Mutating a helical minibinder against a putative transcriptional regulator

The starting design is a 71-residue minibinder that lays two helices against a largely helical surface of its target, a putative transcriptional regulator from Actinomycetes.

Target: MKSSPMTIGQVADHFGLPTHALRHWESMGLLCPTRVAGDRRRYTRDDLVRVASIVLMKQAGLPLPEIREFLTSIHTTARKDVLRRNHRALQARMAALRSALDLLESGLNCSHEDITTCPNYRAQLAELVDVRDPL

Starting design: NDNMYLEFLEKAMRLIRAMKEFEEILRRIAAAESREELEELEAELREIIRTLRREMDEYERFFERLEREDQ

The binder's first helix runs from the target's Phe70 and Leu83, past Ala60, to Leu97 and beyond. Its second follows the target from Leu108 back to Lys80, mixing nonpolar contacts with salt bridges. All structures and binding outcomes here come from computation, not measurement. Each mutant is compared with the parent sequence, the best design so far.

1. Q: What does E23D do in the binder's first helix? A: Predicted affinity is about the same. Glu23 forms a salt bridge with the target's Arg93, while the shorter Asp23 loses it and only grazes Val129. That bridge appears dispensable.

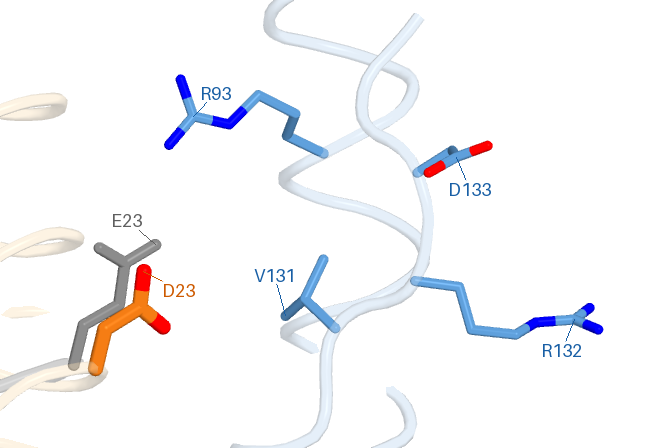
E23D near the target's Arg93, with the old side chain gray, the new one orange and target residues blue. Each close-up shows one of several predicted models, with close polar atoms joined by dashes; some don't hold up in repeat predictions, and the text doesn't count them.

2. Q: How do Y5D and R35E fare together? A: The modelled interaction gets weaker. Tyr5 rests against the target's Phe70 and Leu83. Asp5 keeps Leu83 and pairs with Lys80 but loses Phe70, and the binder's Asp70 gives up its own bridge to Lys80. Position 35 has no lasting target contact either way, so the change at 5 is the likelier cause, though it is not isolated.

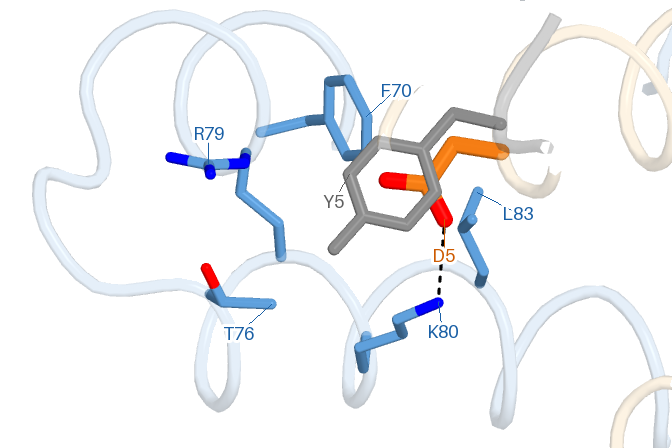
Y5D beside the target's Phe70, Lys80 and Leu83.

3. Q: What follows from L9I with F63Y? A: Computed binding goes down. Leu9 meets the target's Leu56, Met57 and Ala60, whereas Ile9 shifts to Ala52, Ser53 and Leu56. The binder's Ala12 and Ile16 also leave Ala60. Tyr63 touches the target's His87 as Phe63 does, so isoleucine's earlier branch may be unsettling the first helix.

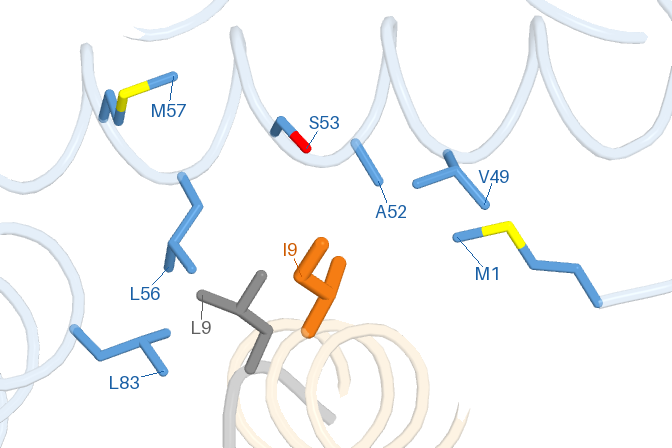
L9I among the target's Ala52, Ser53, Leu56 and Met57.

4. Q: And K20N with L26K? A: The mutant ranks about level with the parent sequence. Position 20 makes no consistent target contact before or after. Lys26 loses the contact Leu26 has with the target's Leu125, suggesting that this outlying patch contributes little.

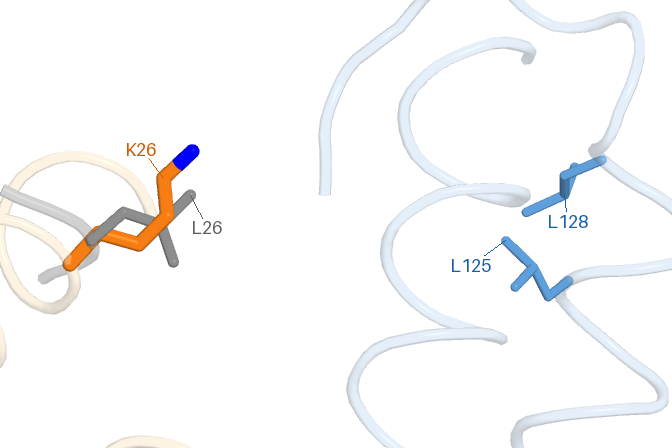
L26K near the target's Leu125 and Leu128.

5. Q: What about L26S alone? A: Computed binding holds steady. The small, polar serine also lets go of the target's Leu125, and with no second mutation involved, this is clearer evidence that position 26 need not be hydrophobic.

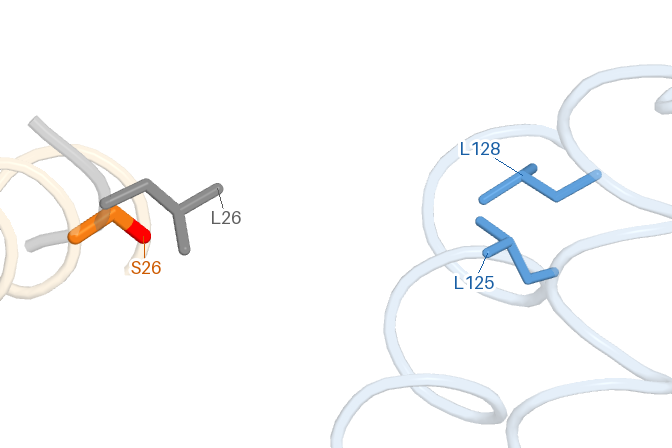
L26S near the target's Leu125 and Leu128.

6. Q: In the second helix, what comes of L52D with F63A? A: Predicted affinity is lower. Leu52 lies against the target's Leu101 and Phe63 against His87, and both replacements only skim the surface. Aspartate puts a charge beside the target's Leu97 and Leu101, while alanine removes an aromatic ring. Either could be responsible.

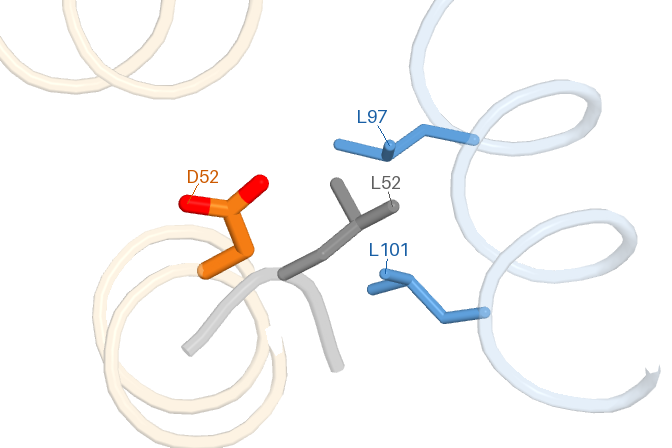
L52D facing the target's Leu97 and Leu101.

7. Q: How does M56I with D57E compare? A: The modelled interaction is essentially unchanged. Met56 touches the target's Met94 and Arg98, and Ile56 retains only Met94. Glu57 loses the salt bridge Asp57 makes to Arg98. The binder's Glu60 still pairs with that arginine, which may cushion the loss.

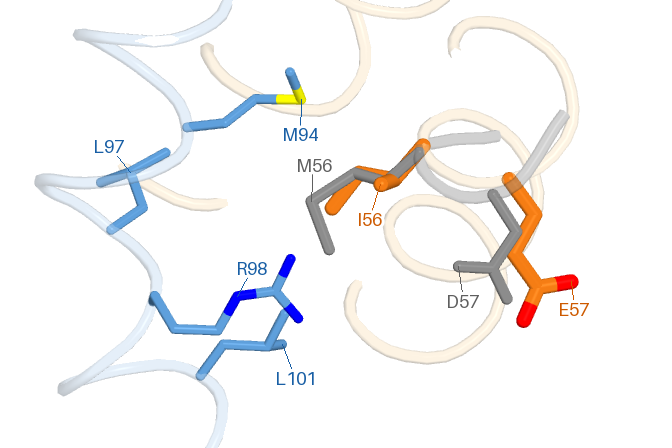
M56I and D57E near the target's Met94 and Arg98.

8. Q: What happens when E23K reverses a charge? A: Predicted affinity stays about where it is. The bridge to the target's Arg93 disappears, and Lys23 merely brushes Val129. As with aspartate, the design seems to manage without this ion pair.

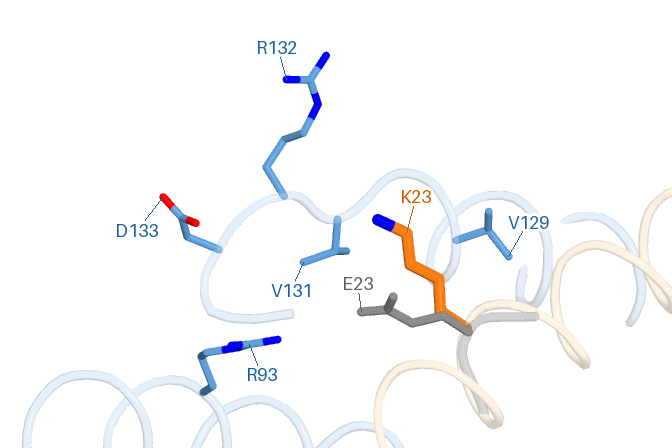
E23K near the target's Arg93 and Val129.

9. Q: What does D70G do near the binder's C-terminus? A: It ranks much the same. Asp70 bridges to the target's Lys80 and Arg84, while glycine has no side chain and hardly reaches Lys80. Salt bridges at a helix end are often exposed and mobile, which may explain the tolerance.

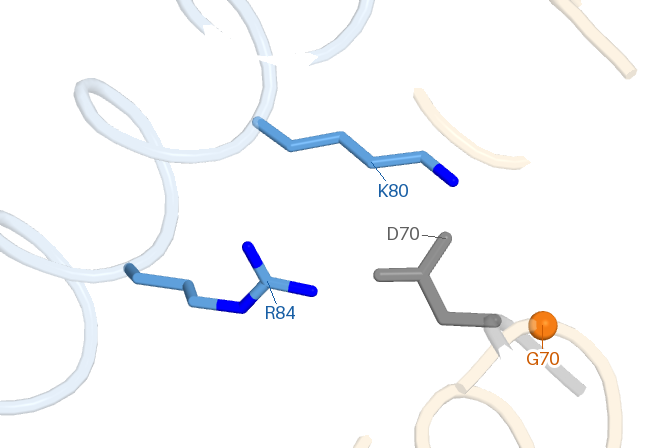
D70G beside the target's Lys80 and Arg84.

10. Q: How does L38Q turn out? A: Computed binding shows no real change. Leu38 touches the target's Thr116, and the polar Gln38 finds no regular partner. This contact looks peripheral.

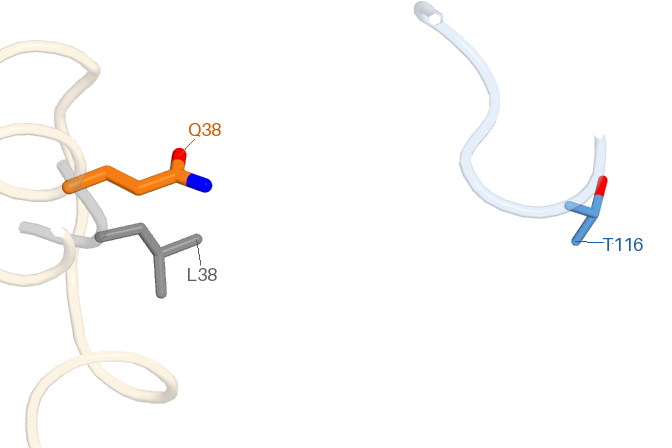
L38Q near the target's Thr116.

11. Q: What is the effect of M13R with F22K? A: Predicted affinity is higher, and this mutant becomes the parent sequence. Arg13 keeps the contact Met13 has with the target's Gln59 and adds Leu56. Lys22 stays against Leu97 and Leu101 but loses the hold Phe22 has on Leu104. The binder's Leu52 and Met56 also pick up Leu97. Arginine and lysine can lay their carbon chains on nonpolar surface while their charges stay in water, which may suit these sites, but neither mutation can be credited separately.

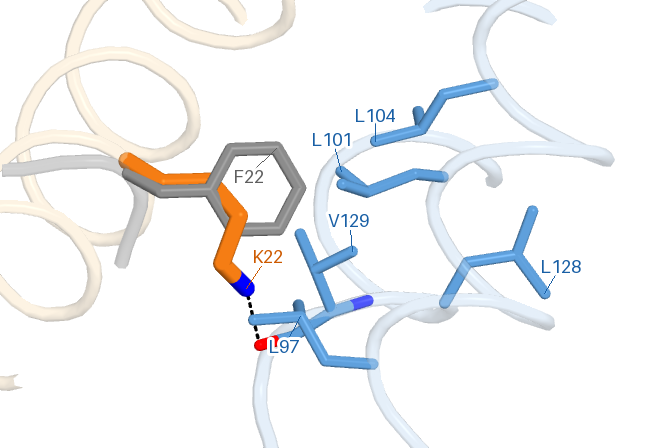
F22K beside the target's Leu97, Leu101 and Leu104.

12. Q: What do I16V and D70S bring? A: The modelled interaction is about as strong as that of the new parent sequence. Ile16 spans the target's Ala60 and Leu90, while the shorter Val16 touches Ala60 and Gln59, so a smaller nonpolar residue seems adequate. Ser70 drops the bridge to the target's Lys80, echoing the glycine result.

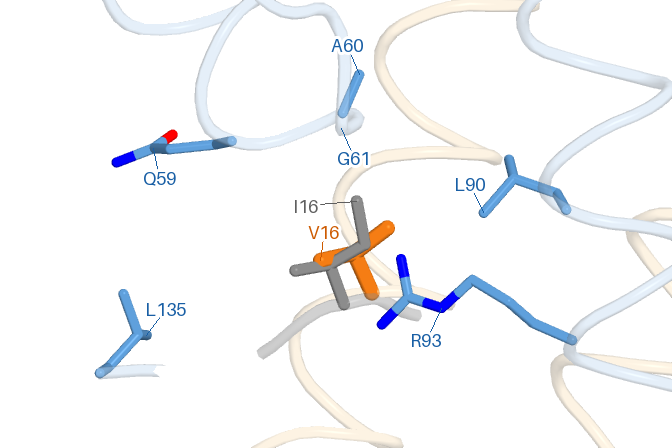
I16V near the target's Gln59, Ala60 and Leu90.

13. Q: What about M56Y with D70W? A: This mutant ranks worse. Met56 reaches the target's Met94, Leu97 and Arg98, but Tyr56 keeps only Met94. Trp70 trades the salt bridge for contact with Lys80, Leu83 and Arg84. Isoleucine at 56 and small residues at 70 shed contacts without penalty, so the bulk of one or both rings is a more plausible cause than the losses themselves.

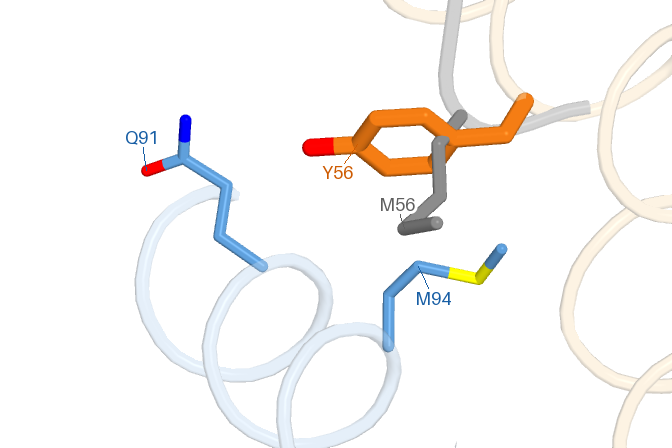
M56Y near the target's Gln91 and Met94, with the old binder laid onto the new pose.

14. Q: Where do L15S and F63N lead? A: Computed binding goes down sharply, and the binder adopts a different pose. Ser15 loses the contact between Leu15 and the target's Met94. Asn63 leaves His87, where Phe63 sits, and only glances off Leu83. Swapping both hydrophobic side chains for small polar ones probably undermines the interface or the binder's own core, though their shares cannot be separated.

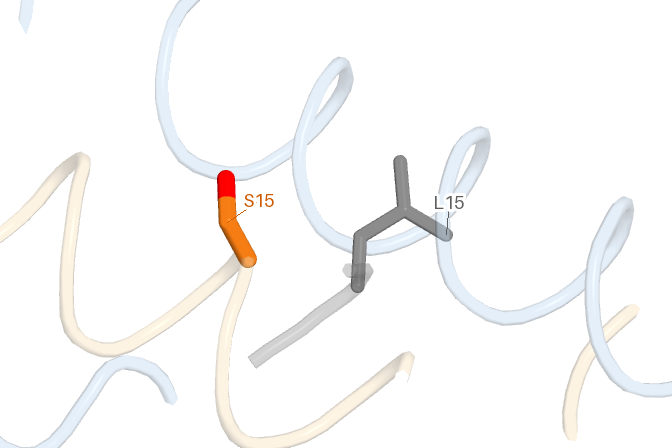
L15S with the old binder laid onto the new pose, and no target residue close enough to be drawn.

15. Q: What does E55R do? A: Predicted affinity is effectively unchanged. Neither Glu55 nor Arg55 stays in touch with the target, so the reversed charge presumably matters little to it.

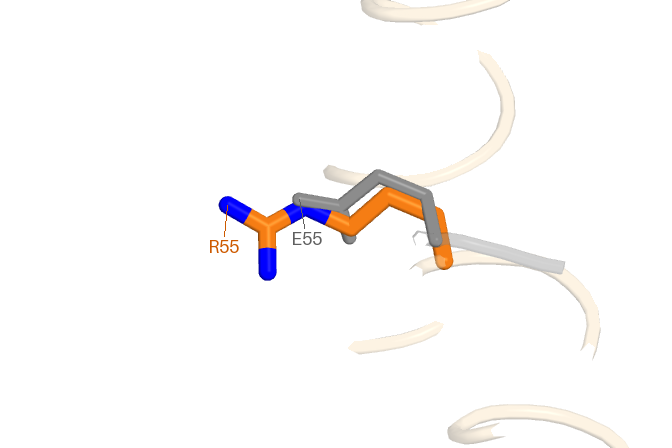
E55R, with no target residue close enough to be drawn.

16. Q: And R46K? A: It ranks alongside the parent sequence. Arg46 leans on the target's Leu108 and hydrogen-bonds to that residue's backbone and to Asn109. Lys46 keeps only the side-chain contact with Leu108, so the hydrogen bonds appear optional.

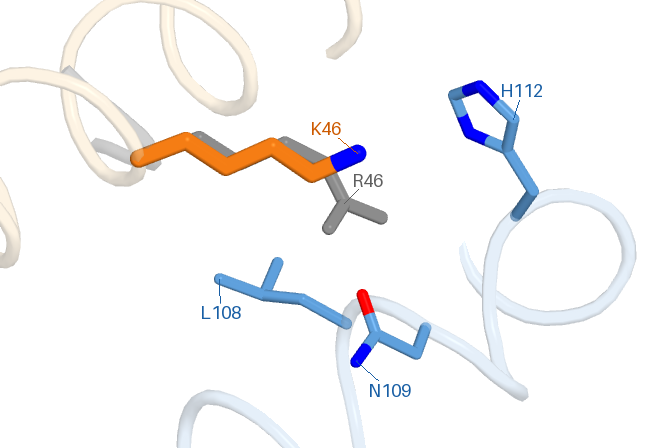
R46K beside the target's Leu108 and Asn109.

17. Q: What results from L66F? A: The modelled interaction gets stronger, and the mutation joins the parent sequence. Leu66 has no persistent target contact, but Phe66 reaches the target's Leu83, and the binder's Tyr5 gains Arg79. The larger ring probably extends the nonpolar cover that the binder's Tyr5 and Phe8 give Leu83. Here the gain belongs to a single mutation.

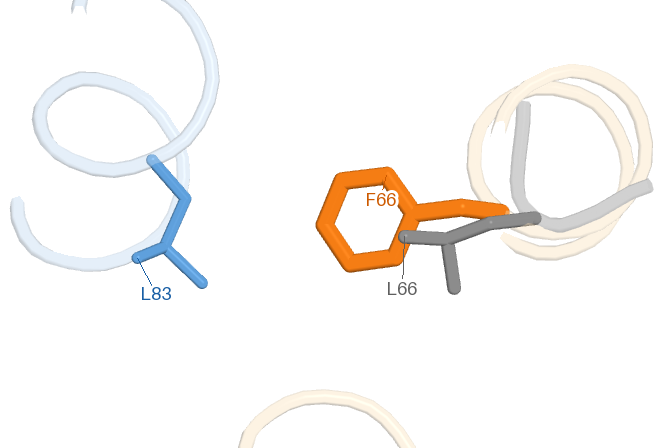
L66F beside the target's Leu83.

18. Q: How does Y5E with L52A perform? A: Computed binding is about equal, and the parent sequence stands. Glu5 loses the contact Tyr5 has with the target's Lys80, but keeps Phe70 and Leu83 and forms a salt bridge with Arg79. Its extra length may let it preserve the Phe70 contact that aspartate loses. Ala52 gives up Leu97 and scarcely meets Leu101, so the earlier decline with L52D and F63A may reflect the charge or the missing Phe63 more than the missing leucine.

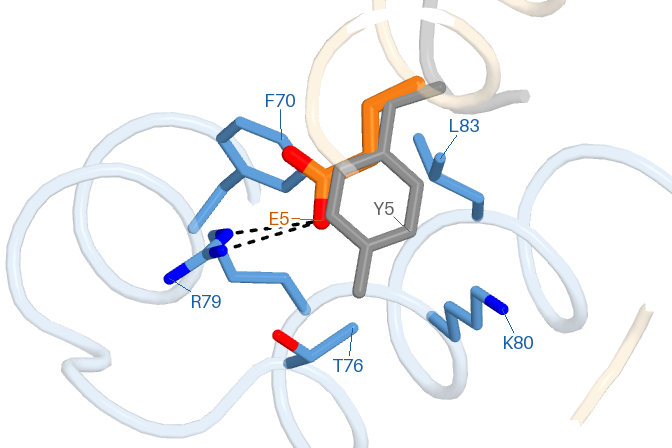
Y5E among the target's Phe70, Arg79 and Leu83.

The best design carries M13R, F22K and L66F. It ranks better than the start, and its interface is predicted with confidence.

Final design: NDNMYLEFLEKARRLIRAMKEKEEILRRIAAAESREELEELEAELREIIRTLRREMDEYERFFERFEREDQ

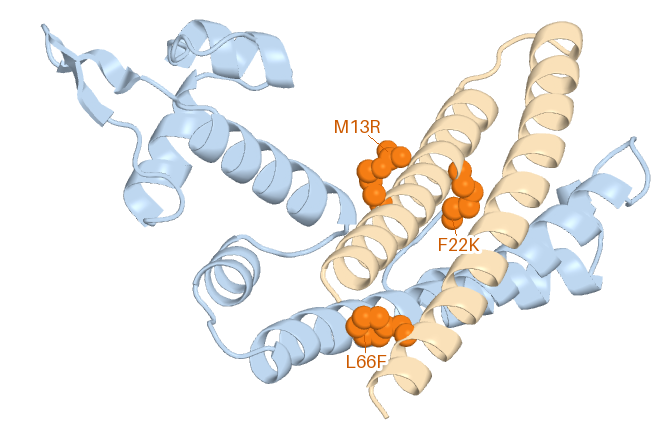
The final complex, with the target pale blue, the binder pale orange and the side chains that differ from the start as orange spheres.

What does this target want from a binder? The predictions favor nonpolar cover along its helices: binder Leu9 at the target's Leu56, Met57 and Ala60, Leu15 at Met94, Phe63 at His87, and Phe66 at Leu83. Phe66 has the most direct support. Every mutant that alters position 9, 15 or 63 ranks worse, though each carries two mutations. Binder Phe8, Met19, Ile49 and Tyr59 also line the interface, and Arg53 and Glu60 pair with target charges, but all are untested.

The models also favor Arg13 and Lys22 as a pair, long side chains with charged tips. Position 5 accepts tyrosine or glutamate, both of which reach the target's Phe70. Positions 16 and 56 accept modest nonpolar side chains, and 52 tolerates alanine. The salt bridges from 23, 57 and 70, the hydrogen bonds from 46, and the leucines at 26 and 38 seem expendable.

On the same paired evidence, the predictions argue against aspartate at 5 or 52, isoleucine at 9, bulky rings at 56 and 70 together, and above all small polar residues at both 15 and 63.